The target is a DUF1488 domain-containing protein from Rhizobiaceae.

Target sequence: MTLSFPNAARSYDETHMRVRFTGYDGMFEIKCFLSVDVFSGELSPRNATEKAYLAAFDDMRAQILETARRVYKSRPQATILLDRSHFH

Starting binder: NSFESLSPEEELRRMTPEEINDRFSKFLRKLVEEEGLTDPEMLRHILRYNHDMFRKYAIKDKGILLEIMKEAVDYLKEQGFDFSELFEEFAKD

Predicted starting complex, target first:
């Protein structure tokens, strides 16, 4: 069971303070979310813009995708939420 | 109403070959036509990974599996991607 990310699109959900991105296990869509608290050492939630969060996501993309693969491998499911605890 | 989501393996075990073919066709069309995927190596991986998933969890009849994969390869050829060699690998397997 392995995630792929053929679509690099991501979007910011301001209400939940999360960046959305999509993975696939085969033809099955896996909804992925990254809490912006991952960026709290660099960006304040009160002062950061959508543009800043998406840029931070893009800068850290390789690590975020690998973390999502690891979490999915341990417990395959249709939705994955990543937060600061999944990163060191 | 139970709020439980099935894993891809659990969903595949409950699907007919016809349902798999329909969903796989829609998936490929979405990736190519709506999301603009043009990376041939990514498309090759998608074909191989799904072939192996279908064989492992849902479709034991090689002929039926090959029909599904042939339809996918033919669609991608219409879109400009030639996976004839990969299809031959599936047929030998």
């Amino acid at each position: 069971m392995t995630l792929s990310f053929p679509n690099a699109a991501r979007s910011y959900d301001e209400t939940h303070m999360r960046v959305r991105f999509t993975g696939y296990d085969g033809m099955f869509e896996i909804k992925c979310f990254l809490s912006v608290d991952v960026f709290s050492g660099e960006l304040s939630p009160r002062n950061a813009t959508e543009k800043a969060y998406l840029a931070a996501f893009d800068d850290m993309r390789a690590q975020i995708l690998e973390t999502a693969r690891r979490v999915y491998k341990s417990r395959p499911q249709a939705t994955i939420l990543l937060d600061r605890s999944h990163f060191h | 109403n139970s709020f439980e989501s099935l894993s891809p393996e659990e969903e595949l075990r409950r699907m007919t070959p016809e349902e798999i073919n329909d969903r796989f066709s829609k998936f490929l069309r979405k990736l190519v036509e709506e999301e603009g995927l043009t990376d041939p190596e990514m498309l090759r991986h998608i074909l191989r990974y799904n072939h192996d998933m279908f064989r492992k969890y849902a479709i034991k009849d090689k002929g039926i599996l090959l029909e599904i994969m042939k339809e996918a390869v033919d669609y991608l050829k219409e879109q400009g991607f030639d996976f004839s060699e990969l299809f031959e690998e599936f047929a030998k397997d």

All the structures and binding outcomes here are computational predictions, and none has been measured.

## Mutant 1: positions 35 and 49

The starting binder, our first reference, gets E to D at position 35 and Y to D at position 49. E35 hydrogen-bonds to target N7, while Y49 lies against target D25 and G26 and hydrogen-bonds to D25 and the T2 backbone.

The pair is predicted to enhance affinity, and this mutant becomes the reference. The shorter D35 keeps its bond to target N7, but D49 only grazes T2. With contacts mostly lost, the structure doesn't explain the gain.

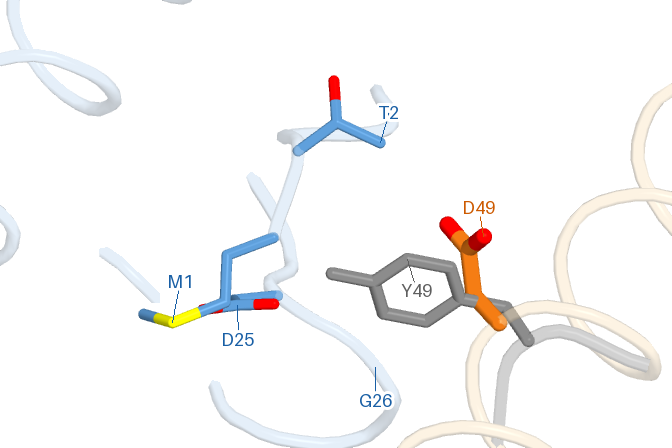
Y to D at position 49 near target T2, D25 and G26, with the old side chain gray, the new one orange and target residues blue. The close-ups each come from a single predicted structure, whose polar contacts are dashed; some don't hold up in repeat predictions, and the text doesn't count them.

## Mutant 2: positions 8, 27 and 37

Next come P to L at position 8, F to W at position 27 and L to H at position 37. On the target, P8 touches D25 and F28, F27 touches Y24 and M27, and L37 touches P6.

Modeling suggests a large loss of affinity, so the reference stays. No reliable bound structure emerges. Reshaping three nonpolar contacts at once may be more than the interface can absorb.

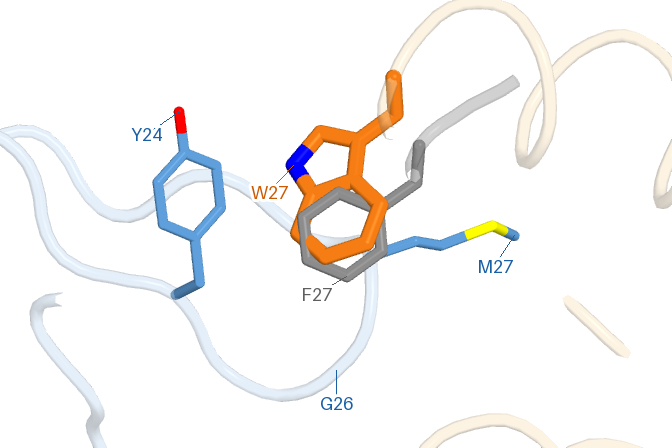
F to W at position 27, beside target Y24, G26 and M27.

## Mutant 3: positions 8, 20 and 24

This mutant combines P to V at position 8, I to Y at position 20 and F to T at position 24. P8 meets target D25 and F28. In helix 2, F24 rests on target M27, which I20 just brushes.

Predicted affinity is far lower than the reference's, and the binder can't be placed with confidence. Threonine may leave the target's greasy M27 poorly covered, though the other mutations could matter as much.

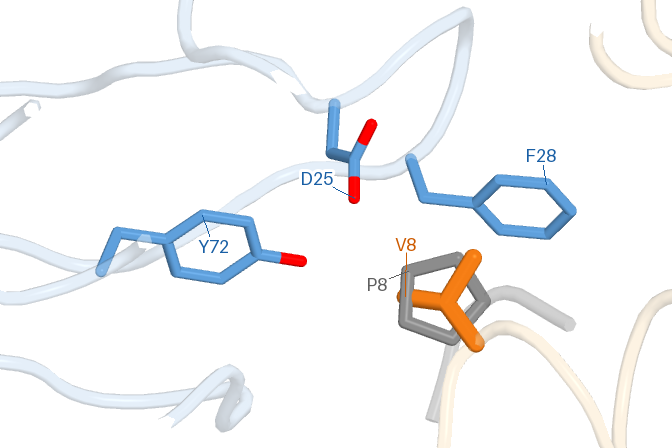
P to V at position 8, overlaid on the reference pose, with target D25, F28 and Y72.

## Mutant 4: position 62

K to R at position 62 changes a helix 4 residue that has no lasting contact with the target.

This binder is expected to bind about as strongly as the reference, so K62 stays. Arginine keeps the positive charge and likewise sits outside the interface.

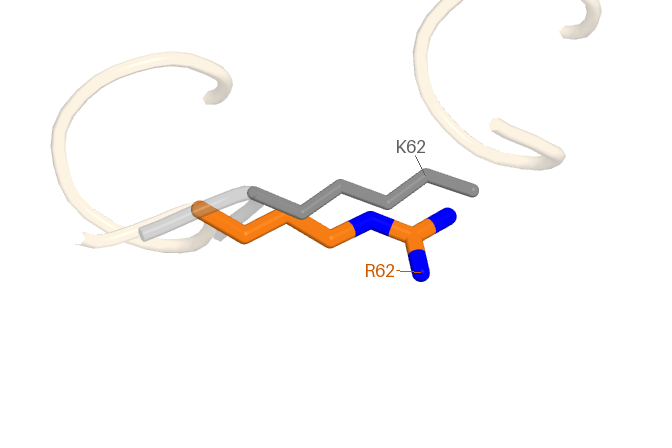
K to R at position 62, with no target residue close enough to show.

## Mutant 5: position 15

M to Y at position 15 replaces a loop residue that skims target M27 and F28.

The mutant roughly matches the reference in predicted affinity and isn't kept. Y15 settles against target F28 while binder R23 loses its contact there, so one interaction may simply replace another.

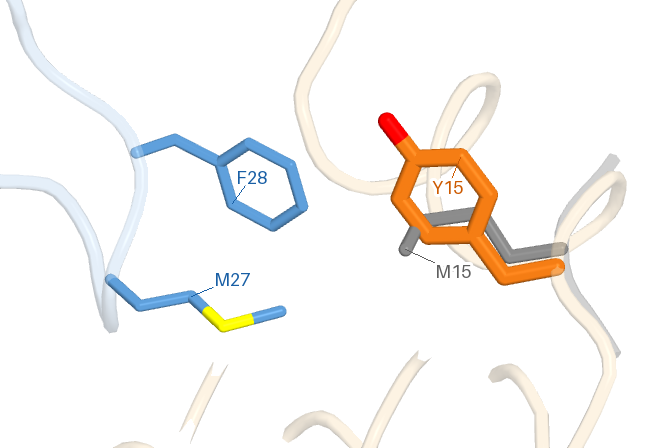
M to Y at position 15, next to target M27 and F28.

## Mutant 6: positions 8 and 23

Here the mutations are P to Y at position 8 and R to W at position 23. P8 contacts target D25 and F28, and R23 lies along target M27 and F28.

The prediction classes the pair as strongly affinity-reducing. W23 keeps the same partners and Y8 spans target D25 through F28, but the binder shifts and its L12, N50 and M53 each lose a contact. The bulky rings probably disturb the surrounding fit.

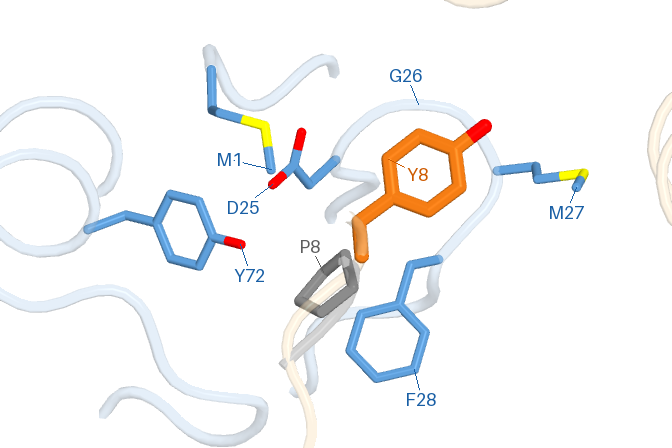
P to Y at position 8, with target residues including D25, G26, M27 and F28.

## Mutant 7: position 20

I to V at position 20 trims a side chain that only just reaches target M27.

The mutation is predicted to be affinity-neutral, and the reference stands. Valine makes the same glancing contact, suggesting that the extra methyl group adds little.

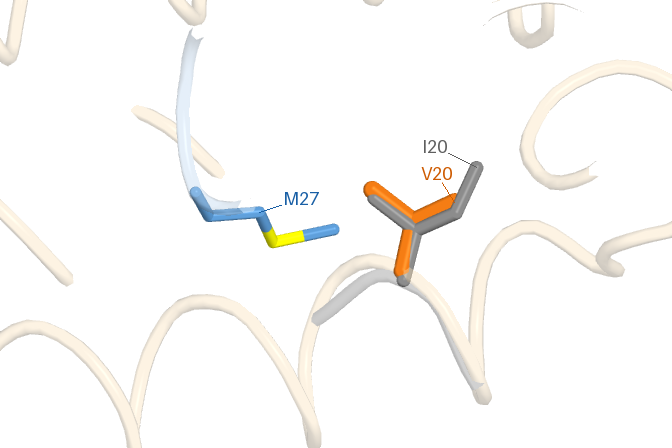
I to V at position 20, near target M27.

## Mutant 8: position 49

D to R at position 49 reverses a charge in helix 3, where the aspartate makes only faint contact with target T2.

Modeling suggests that the binder gains affinity, making this the new reference. R49 lies against target T2 and G26 and forms a salt bridge with D25. Offering a long, positive side chain to that acidic residue is the likely benefit.

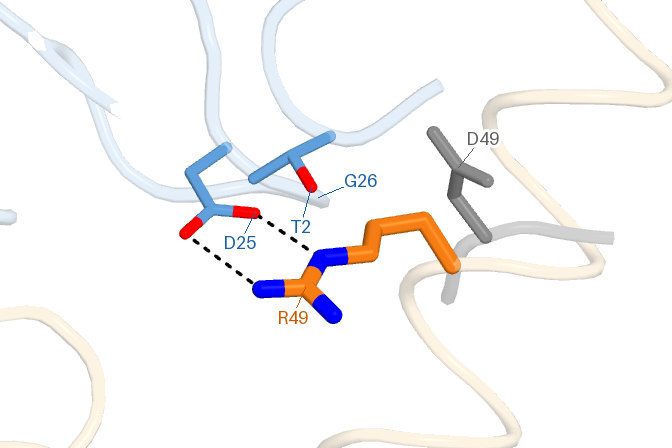
D to R at position 49, with target T2, D25 and G26.

## Mutant 9: positions 12 and 30

L to F at position 12 comes with K to I at position 30. L12, in helix 1, leans on target F28, while K30 lightly touches target N7 and Y24.

Computed affinity is lower than the reference's, so neither is kept. F12 reaches target M27 as well as F28, but I30 makes no stable contact, and binder P8 loses its packing against target D25. The larger ring may nudge helix 1 out of place.

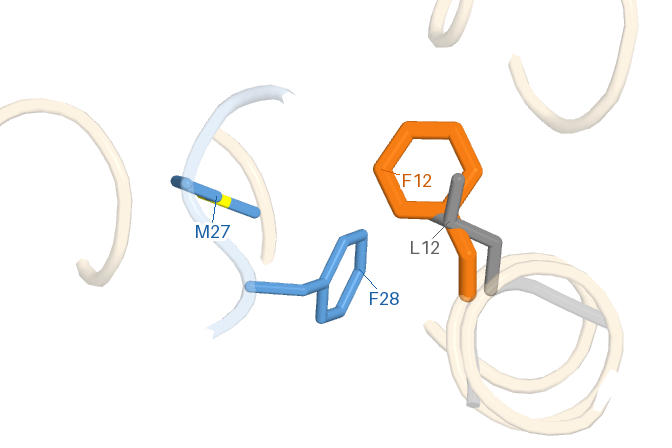
L to F at position 12, beside target M27 and F28.

## Mutant 10: positions 7, 11 and 38

This mutant carries S to L at position 7, E to Q at position 11 and T to N at position 38. The loop residues S7 and T38 have no consistent partner on the target, and E11 sits against target F28.

It is predicted to bind more strongly than the reference and takes its place. L7 now reaches target P76 and Q77, Q11 stays on F28, and N38 remains out of contact. Leucine against a proline ring is a plausible source of the gain, but so is removing a charge beside F28, and the mutations aren't tested separately.

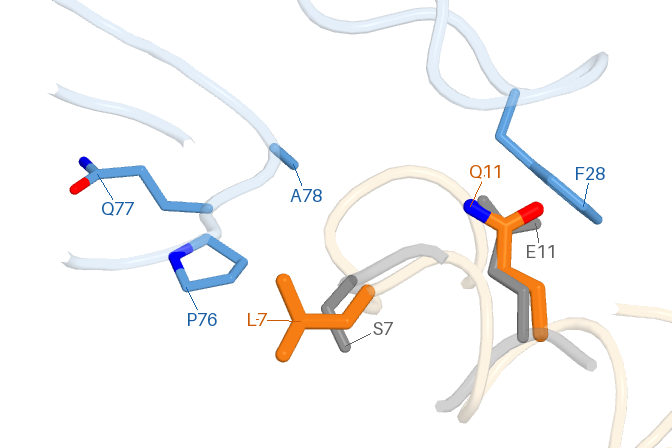
S to L at position 7 and E to Q at position 11, with target F28, P76, Q77 and A78.

## Mutant 11: positions 6, 8 and 31

The mutations are L to V at position 6, P to N at position 8 and L to I at position 31. L6 grazes target A78, P8 meets target D25 and F28, and L31 rests on target P6.

The mutant underperforms the reference in predicted binding. I31 keeps its partner, but V6 drops out of contact, N8 holds only target F28, and neighboring L7 loses target Q77. Proline's rigidity may help position this stretch of the binder.

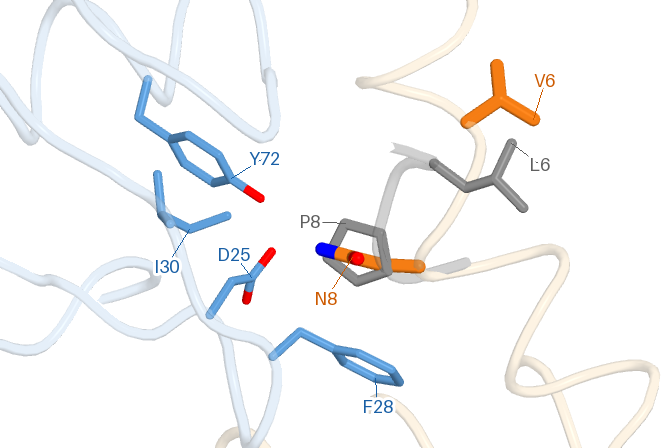
P to N at position 8 and L to V at position 6, with target D25, F28, I30 and Y72.

## Mutant 12: positions 8, 20 and 49

Three aromatics go in: P to Y at position 8, I to F at position 20 and R to Y at position 49. On the target, P8 touches D25 and F28, I20 brushes M27, and R49 pairs with D25.

The computed classification is strongly affinity-reducing. Y8 covers target D25 through F28, F20 presses on M27, and Y49 hydrogen-bonds to D25 and the T2 backbone. These gains probably fail to repay the loss of the proline, the salt bridge and binder H45's hold on target M1.

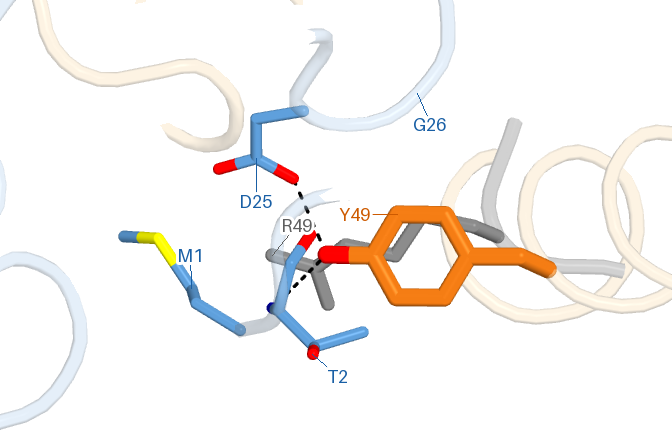
R to Y at position 49, with target M1, T2, D25 and G26.

## Mutant 13: position 45

H to E at position 45 alters a helix 3 residue that touches target M1 and T2 and hydrogen-bonds to the M1 backbone.

The prediction is affinity-neutral, so H45 stays. E45 hardly reaches target M1, while binder M42 picks up target F5. Either that compensates, or the bond to the target's chain end may be worth little.

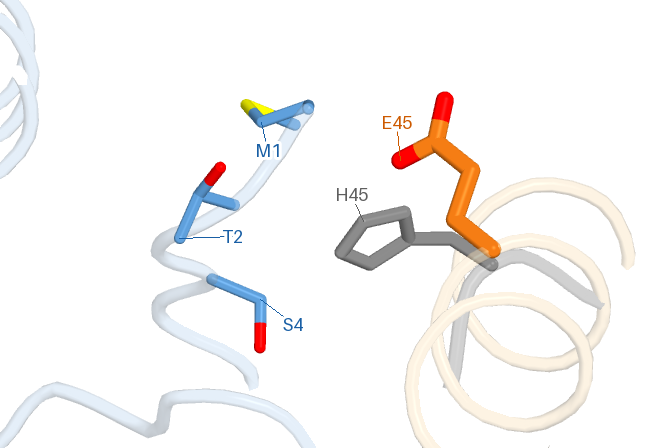
H to E at position 45, near target M1, T2 and S4.

## Mutant 14: positions 37 and 46

L to V at position 37 and I to L at position 46 change two residues that flank target P6.

Modeling suggests that the binder retains its affinity, and the reference is unchanged. V37 still touches target P6, while L46 turns to target G26. This patch seems to tolerate modest aliphatic swaps.

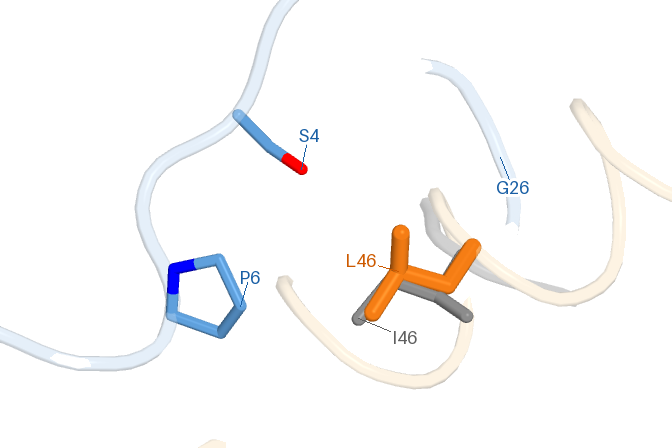
I to L at position 46, with target S4, P6 and G26.

## Mutant 15: positions 12, 42 and 46

This mutant has L to Y at position 12, M to W at position 42 and I to Y at position 46. L12 contacts target F28, while M42 and I46 sit against target P6, with M42 also touching S4.

Predicted affinity falls far below the reference's, with no trustworthy bound arrangement. There is probably too little room for all three rings.

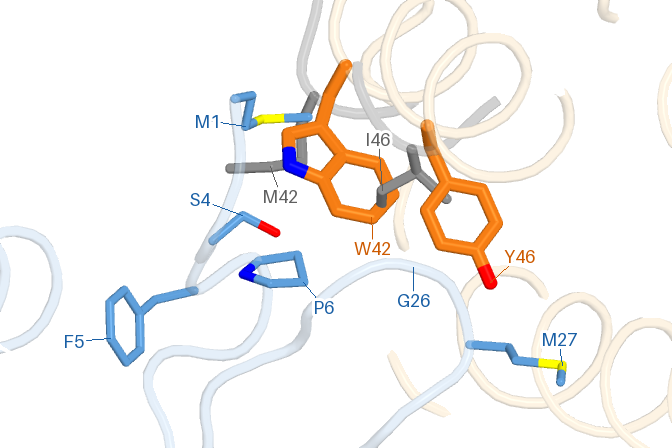
M to W at position 42 and I to Y at position 46, with target residues including S4, F5, P6 and G26.

## Mutant 16: positions 31 and 49

L to V at position 31 is paired with R to M at position 49. L31 touches target P6, and R49 touches target T2 and G26 while bridging to D25.

This binder is expected to bind more weakly than the reference and is set aside. V31 scarcely reaches target P6, M49 keeps the packing without the salt bridge, and binder H45 lets go of target M1. Any of these losses could contribute.

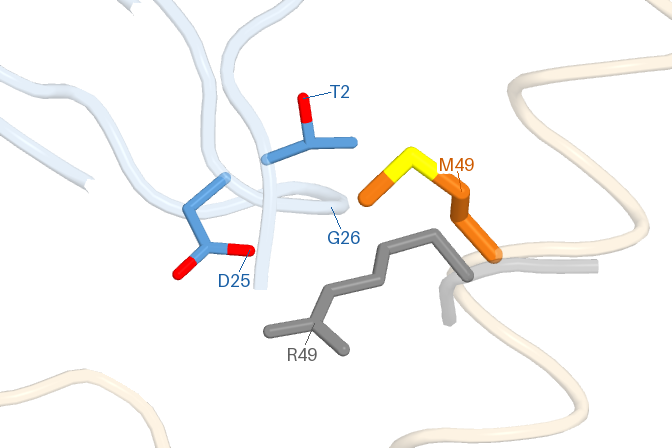
R to M at position 49, beside target T2, D25 and G26.

## Mutant 17: position 50

N to E at position 50 changes a helix 3 residue that nestles against target G26 and M27 and hydrogen-bonds to the M27 backbone.

The mutant is predicted to underperform the reference by a wide margin. E50 keeps those contacts, and binder R49 slipping off target G26 hardly explains so large a drop. A likely cost is burying a negative charge near target D25.

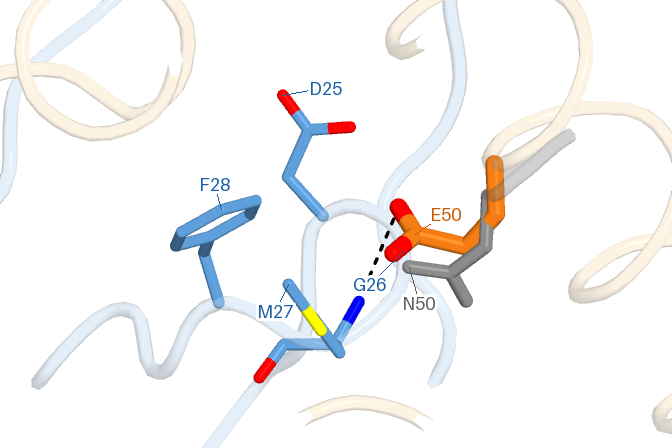
N to E at position 50, with target D25, G26, M27 and F28.

## What the target wants

The best design is mutant 10, predicted to bind far better than the start. It carries forward L7, Q11, D35, N38 and R49.

Final binder: NSFESLLPEEQLRRMTPEEINDRFSKFLRKLVEEDGLNDPEMLRHILRRNHDMFRKYAIKDKGILLEIMKEAVDYLKEQGFDFSELFEEFAKD

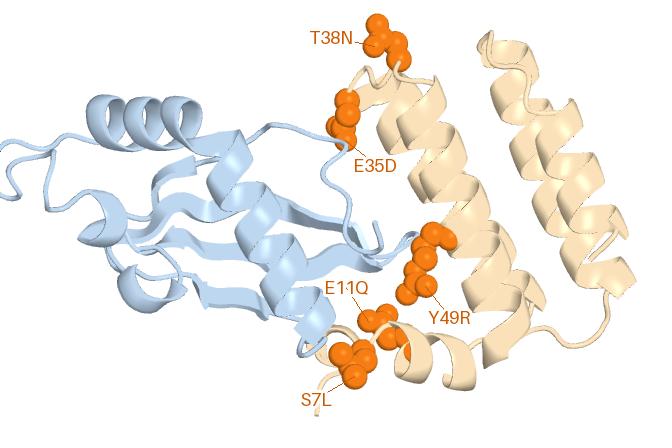
The final complex, with the target pale blue, the binder pale orange and side chains that differ from the start as orange spheres.

The predictions favor a snug, mostly nonpolar cradle for target M27 and F28. Binder P8, Q11, L12, M15 and M53 surround F28, binder F24, F27 and F54 cover M27, and R23 touches both. Beside that cradle, single mutations give the clearest preferences: a positive arginine at position 49 to pair with target D25, and neutral asparagine over glutamate at position 50.

Toward the edges, the favored design sets nonaromatic, hydrophobic side chains at positions 31, 37, 42 and 46 against target P6, a hydrogen-bonding residue at position 35 against target N7, and leucine at position 7 against target P76 and Q77.

The predictions argue against an acid at position 50 and against crowding several new aromatic rings into the interface, even when they add contacts. They also favor keeping binder P8: every mutant that replaces it loses predicted affinity, although each carries other mutations too.